Editing a minibinder against a Parapedobacter PIN-domain protein

A lysine on one of the target's helices stands out at this site, because it offers a binder both a greasy stem and a charged tip. Beside it lie a hydrophobic patch and the open edge of a beta strand. The target is a predicted PIN-domain nuclease from Parapedobacter, and the binder is a 68-residue miniprotein. Every structure and every effect on binding here is a computational call, not a measurement.

Target sequence: MKFLLDVHIAFKIKNFLINDRLVEATHVNNILEGYHSSDHQIASYADKHGLTVITKDIDFRNTYFIKQTPKHIIRICLGNISNQDLISLLKNHWPVIEKMHKQYNRFYCEISKEDISIIA

Starting binder: QKVRITIRRPVLPPSSGGSLLPRTTFTARAEQLPTGRYRLLRGRQKEISFRDFVDLAFDTAKRLEAEN

Structure prediction before any mutation:
Amino acid sequence: MKFLLDVHIAFKIKNFLINDRLVEATHVNNILEGYHSSDHQIASYADKHGLTVITKDIDFRNTYFIKQTPKHIIRICLGNISNQDLISLLKNHWPVIEKMHKQYNRFYCEISKEDISIIA
Amino acid sequence: QKVRITIRRPVLPPSSGGSLLPRTTFTARAEQLPTGRYRLLRGRQKEISFRDFVDLAFDTAKRLEAEN
């Protein structure tokens, strides 16, 4: 599993993925146009490099259904969540994230505290 | 605390076109117990780990897809 974090996801989350989950992770600010990268550029980059997009933005939901890209999306539906709470959320739901990557070739996943919704 | 996993499959249109709405939806529900383990809200009352709950949800969804 490899991840691409959009601009609204803190670098602390990237470090957690690399150091705690031991997976590859990249932040949008380190690629393309950095902070100004478009959703289309992000989706194209993610699919080219086999990355799962982690985002808070609903716009990737529309791109997934309309343009069939990016292939792997996780949307965090908790806008005001702290970095520590987001780390805890990812830790606690990691079995879902692993199983989803293993079982489905493409997916759009929404994660909240009590609900996980997967369209695959 | 309750937890819900919903798995929906987008309907691939037939060659003649069709709805993009999912035809198959599976929802699994559990509650977290004071021990930190989980109990299904439907069916067996056995305590399971979160990983076991996730495996059950995904394996059930896969089985239902195969039956269609």

In the starting model, the binder's first strand pairs with target residues E114 to A120 through backbone hydrogen bonds. Along the binder's helix, F50, V54 and F58 cover the hydrophobic patch, while D55 and D59 form salt bridges with the target's lysine, K99. Residues numbered above 68 always belong to the target. Each mutant is built from and compared with the baseline, meaning the best design so far.

A quick pass on K2Y with R4Q predicts little change in binding. Binder position 2 only grazes target E114 with either side chain. Q4 trades the salt bridge to D115 for a hydrogen bond and keeps the backbone pairing, which suggests that this charge pair is dispensable. The starting design stays the baseline.

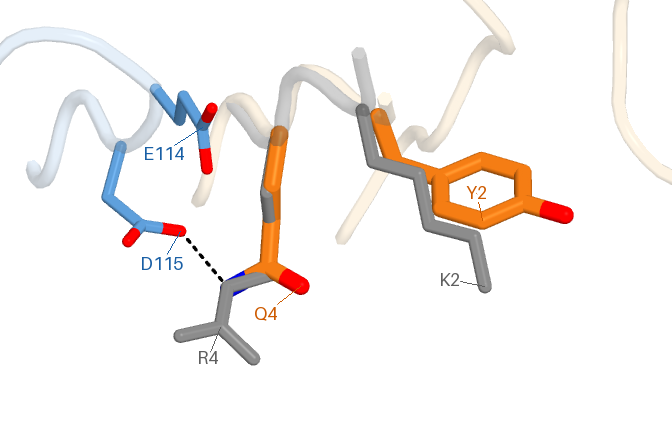
R4Q and K2Y beside target E114 and D115, with old side chains in gray, new ones in orange and target residues in blue. These views use one predicted model apiece and draw its polar contacts as dashes; the text counts only contacts that most of the models share.

Applied to the baseline, F58W with K62T is predicted to disfavor binding. The binder's F58 sits in a pocket formed by target V96, K99, M100, Q103, Y104 and I118. Tryptophan reaches the same residues but loses the backbone hydrogen bond to Q103, which the short T62 hardly reaches. Binder I7 and E65 also lose their hold on Y104, and D59 its bridge to K99. The larger ring may shift the helix, though either edit could be responsible.

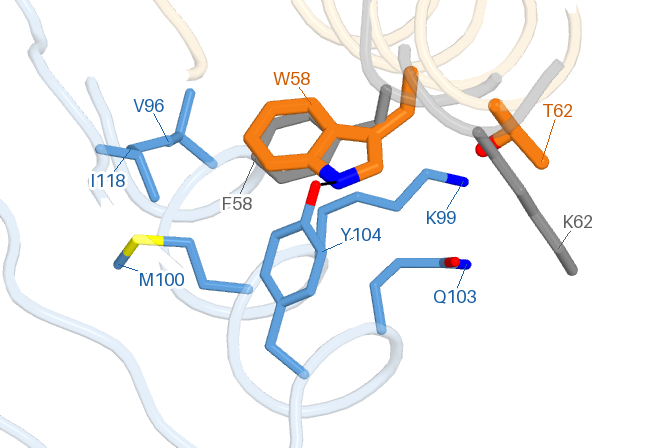
F58W and K62T among target V96, K99, M100, Q103, Y104 and I118.

For F50M with D55Q versus the baseline, the predicted advantage goes to the baseline. The binder's F50 covers target P95 and V96, whereas methionine reaches only P95. Q55 reduces a salt bridge with K99 to a hydrogen bond, and the bridge from binder D59 disappears too. Thinner hydrophobic cover and weaker charge pairing are both plausible costs.

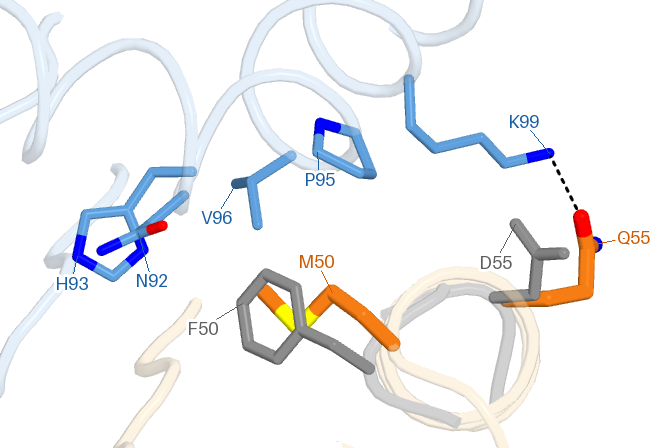
F50M and D55Q near target H93, P95, V96 and K99.

K2M with D59N seems binding-neutral in the model. Binder position 2 again makes only a glancing contact with E114. N59 gives up the salt bridge to K99, but binder D55 keeps its own, so the lysine may be adequately paired without an acid at 59.

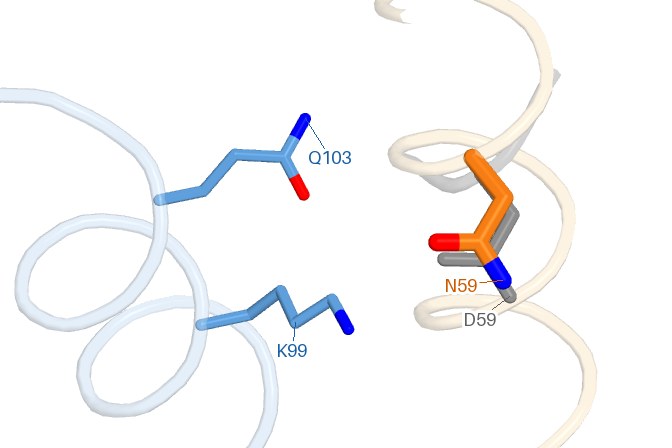
D59N beside target K99 and Q103.

Made on the baseline, R8L with D55G is computed to weaken binding. L8 preserves the backbone bonds to target I118 and A120 and still leans on I119, while G55 loses steady contact with the target. Glycine both removes the bridge to K99 and tends to destabilize helices, making it the likelier cause, although R8L cannot be cleared.

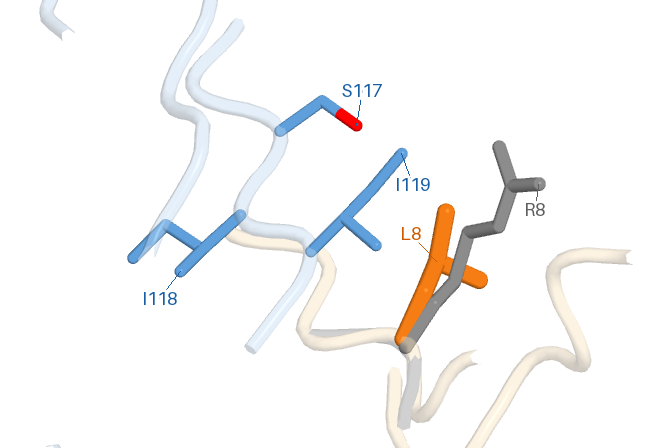
R8L alongside target S117, I118 and I119.

R9Q with T60V against the baseline is roughly a tie in predicted binding. Q9 lets go of target A120, where arginine hydrogen-bonds to the backbone, and binder position 60 has no steady target contact before or after. The bridge from binder D59 to K99 lapses, again without apparent cost.

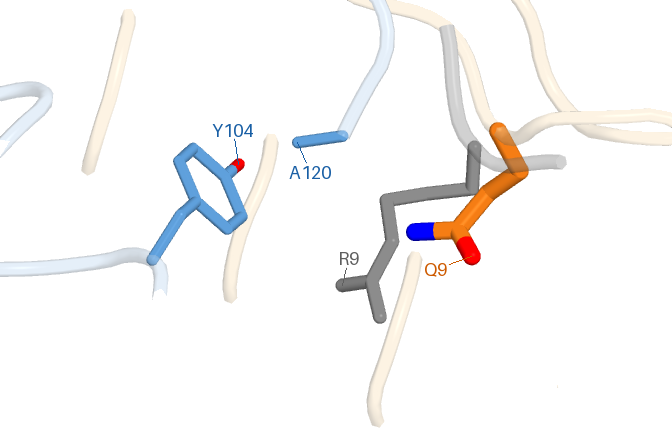
R9Q with target Y104 and A120.

A quick pass on T6M with F50M predicts weaker binding. M6 retains the backbone pairing with I116 and I118 and adds contact with D115 and S117, a polar surface that offers a greasy side chain little. M50 once more falls short of target V96, and binder I7 parts from Y104. The recurring loss at V96 hints that position 50 needs a broad ring.

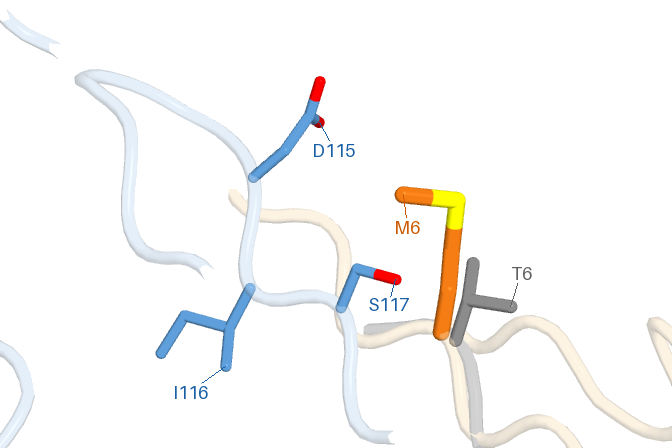
T6M across from target D115, I116 and S117.

Applied to the baseline, T6F with F50M strongly disfavors predicted binding. F6 lies against D115 and S117, M50 misses V96, and binder E65 loses its hydrogen bond to Y104. This mutant differs from the previous one only at position 6, so the extra penalty belongs to phenylalanine there. A rigid ring probably suits those polar neighbors even less than flexible methionine does.

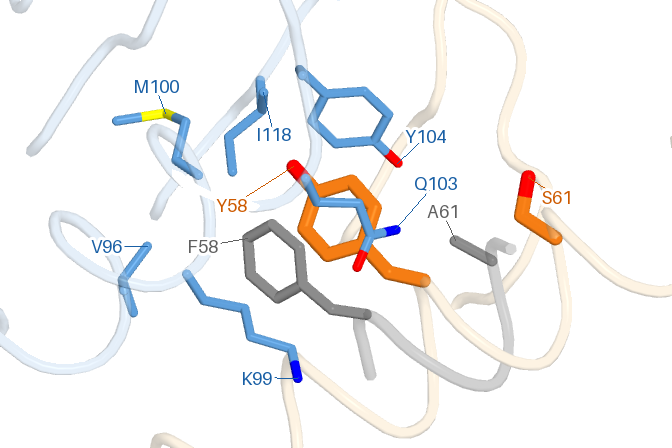

F58Y and A61S, laid onto the earlier pose.F58Y with A61S, which in order of testing falls between the T6M and T6F mutants, gives the baseline a large predicted advantage. The model cannot place this mutant on the target with confidence, so there are no new contacts to read. Binder A61 only brushes Y104, whereas F58 fills the pocket, and burying a tyrosine hydroxyl there could be costly. Like the T6F mutant, it is discarded.



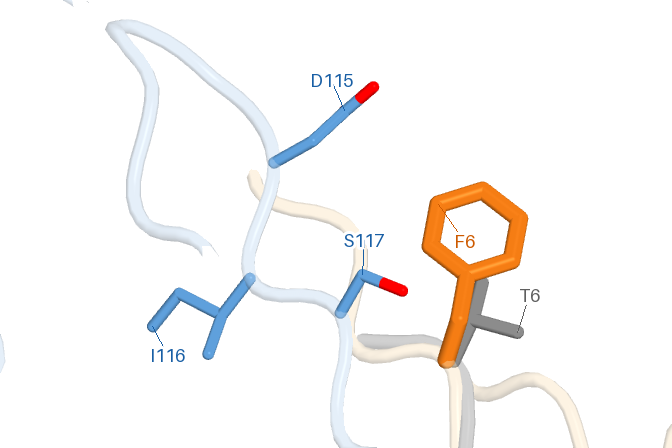
T6F across from target D115, I116 and S117.

R9K with F50E seems to hurt binding in the model. K9 loses the hydrogen bond to A120, and E50 touches P95 but not V96. Farther along the helix, binder K62 and E65 release Q103 and Y104, although binder I5 gains contact with V96. Since glutamine is tolerated at position 9, the stronger suspect is the charge placed on the hydrophobic patch.

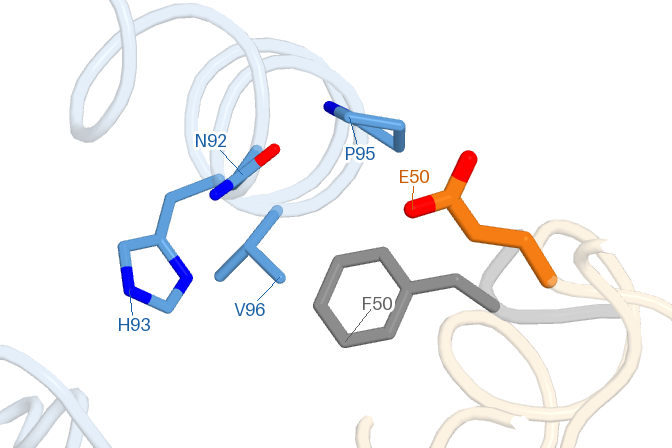
F50E near target N92, H93, P95 and V96.

Applied to the baseline, R9L with F58Y is expected to disfavor binding severely. No reliable placement emerges, so contacts cannot explain the result. Tyrosine at binder position 58 now accompanies a large drop with different partner edits, which points toward its hydroxyl.

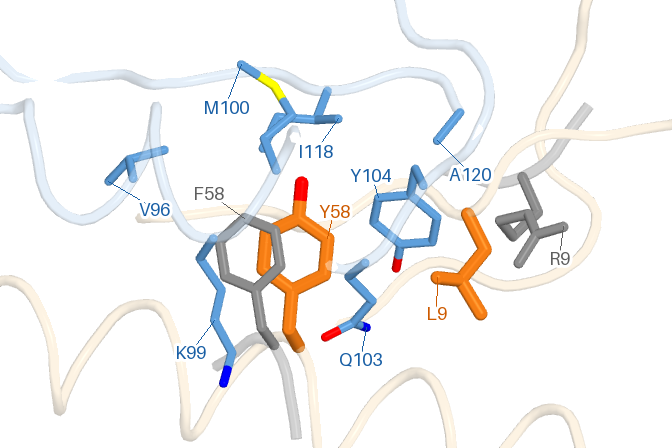
F58Y and R9L laid onto the earlier design's pose, with target V96, M100, Y104, I118 and A120.

For R4E with T25V versus the baseline, the predicted advantage goes to the mutant. The local contacts do not explain why: E4 replaces the salt bridge to target D115 with a like-charge approach and loses the backbone bond to E114, while binder position 25 stays off the interface. Elsewhere, binder R8 gains a hydrogen bond to S117, and binder P10 and L20 meet target F65, as binder I7 and E65 loosen from Y104. The binder may be settling differently, perhaps helped by valine's preference for strands. Both edits are carried into the new baseline.

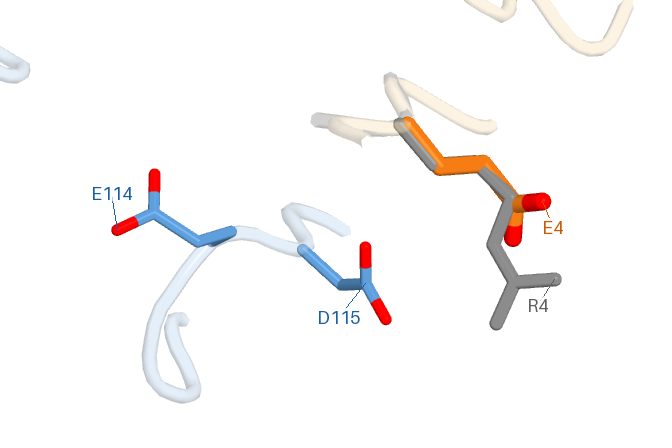
R4E beside target E114 and D115.

A quick pass on P22I with E65M predicts about the same binding. Isoleucine rests against target F65 and I119 just as proline does, so either nonpolar side chain appears to serve. Binder position 65 only skims Y104 in both designs. Neither edit is kept.

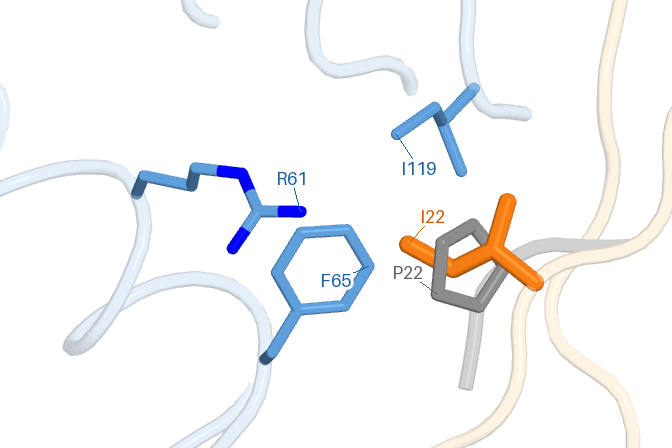
P22I near target R61, F65 and I119.

Added to the baseline, R9Q with F50Y favors predicted binding. Binder position 9 is by now marginal with either side chain. F50 in this baseline lies against target H93, P95 and V96, and tyrosine keeps that cover while adding a hydrogen bond to H93. Binder E65 also regains Y104, while I5 slips from I116. A hydroxyl that finds a polar partner at the edge of a hydrophobic patch is a plausible source of the gain. Both edits join the baseline.

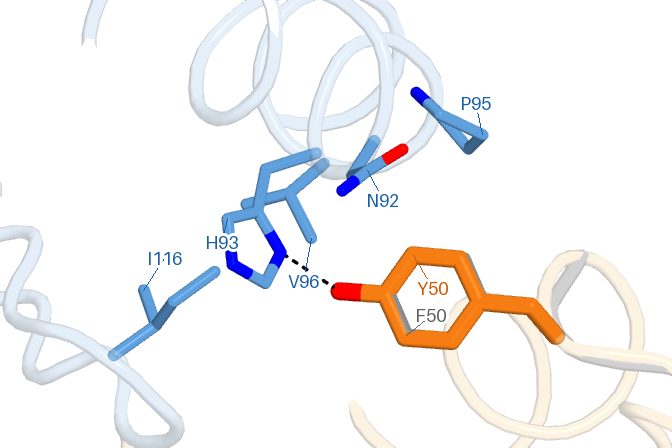
F50Y with target N92, H93, P95, V96 and I116.

Setting P10V with R51E against the baseline leaves the baseline ahead in predicted binding. V10 stays against I119 and adds a backbone bond to A120, using an amide hydrogen that proline lacks. E51, however, loses the salt bridge to target E98 and most of the contact with P95. The charge reversal may outweigh the new bond, or proline's rigidity may itself be useful.

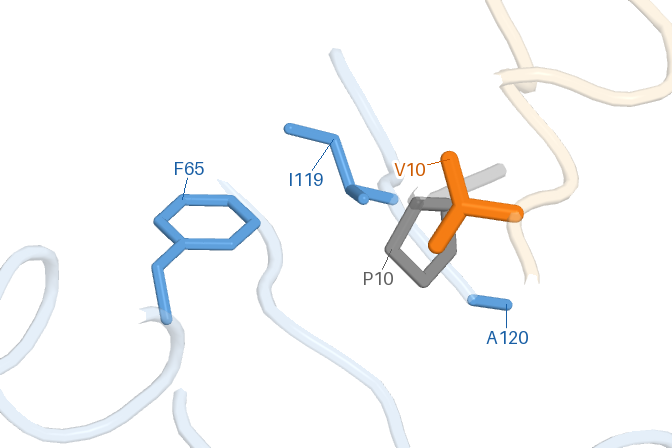
P10V near target F65, I119 and A120.

P10V with Y50F seems to hurt binding in the model. F50 covers the same residues as tyrosine but cannot hydrogen-bond to H93, and V10 this time moves from I119 to target F65. The result fits a useful hydroxyl at position 50, but both mutants carrying P10V lose ground, so that edit may share the blame.

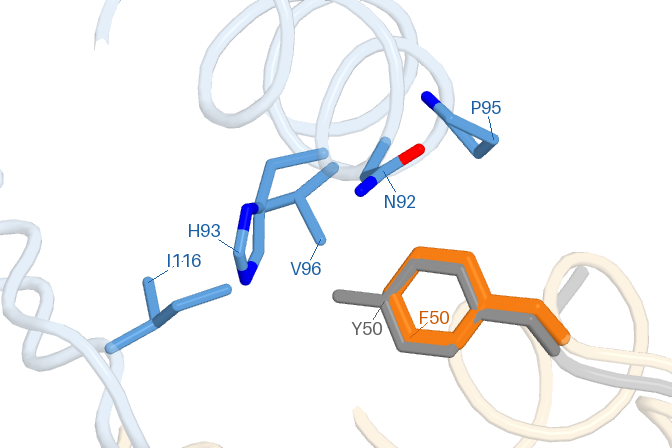
Y50F with target N92, H93, P95, V96 and I116.

Applied to the baseline, R8L with F58Y sharply disfavors predicted binding. L8 keeps the strand pairing but loses the hydrogen bond to S117. Y58 hydrogen-bonds to the backbone of V96 and M100, yet gives up the close fit against V96 and the bond to Q103, and binder K62 and E65 detach from Q103 and Y104. Making room for the hydroxyl appears to displace this end of the helix, so new hydrogen bonds need not mean a better interface.

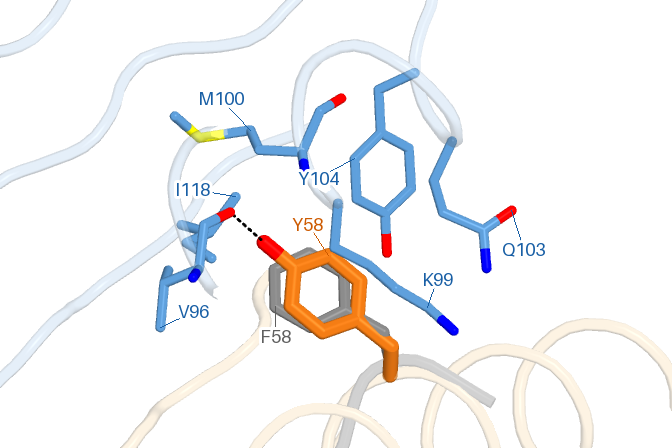
F58Y among target V96, K99, M100, Q103, Y104 and I118.

K2F with E4A versus the baseline is close to a tie in predicted binding. F2 remains at the fringe near E114. A4 removes the like-charge approach to D115 and restores the backbone bond to E114, with no evident benefit. Binder position 4 therefore seems to contribute mainly through its backbone, and the baseline stands.

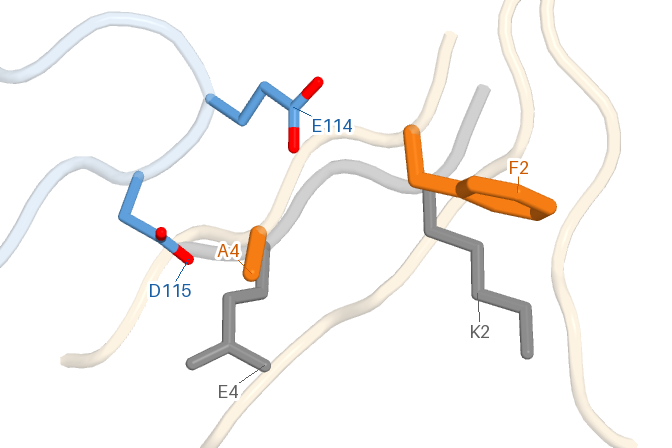
E4A and K2F beside target E114 and D115.

The best design carries R4E, R9Q, T25V and F50Y. It is predicted to bind far better than the start, and its interface is modelled with confidence.

Final binder: QKVEITIRQPVLPPSSGGSLLPRTVFTARAEQLPTGRYRLLRGRQKEISYRDFVDLAFDTAKRLEAEN

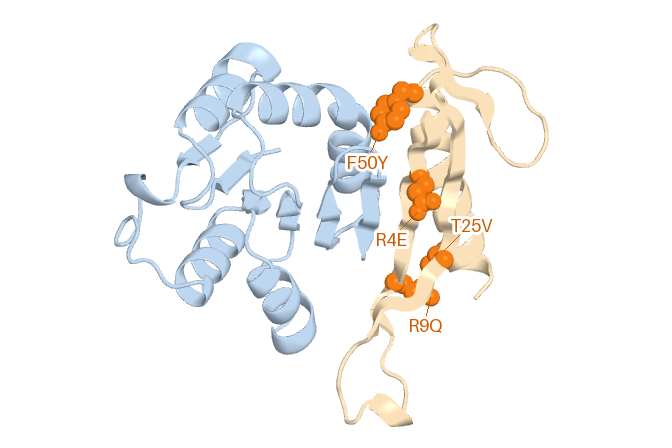
The whole final complex, with the target in pale blue, the binder in pale orange and side chains that differ from the start as orange spheres.

The predictions favor a binder that pairs a strand with the target's edge and lays a helix over the neighboring hydrophobic patch. Binder positions 4, 6 and 8 supply the backbone pairing, with a small polar threonine at 6 and an arginine at 8 that reaches S117. Nonpolar P10, L20 and P22 on the binder cover target F65 and I119. On the helix, the favored choices are phenylalanine at 58 to fill the pocket, tyrosine at 50 to span P95 and V96 while bonding to H93, and R51 and D55 to complement target E98 and K99. Binder V54 sits between the rings and is untested.

Binder positions 2, 4, 9 and 59 appear to tolerate other side chains. The predictions argue most strongly against tyrosine at 58 and phenylalanine at 6. With less certainty, because the edits come in pairs, they also discourage tryptophan at 58, methionine or glutamate at 50, valine at 10, and giving up the complementary charges at 51 and 55.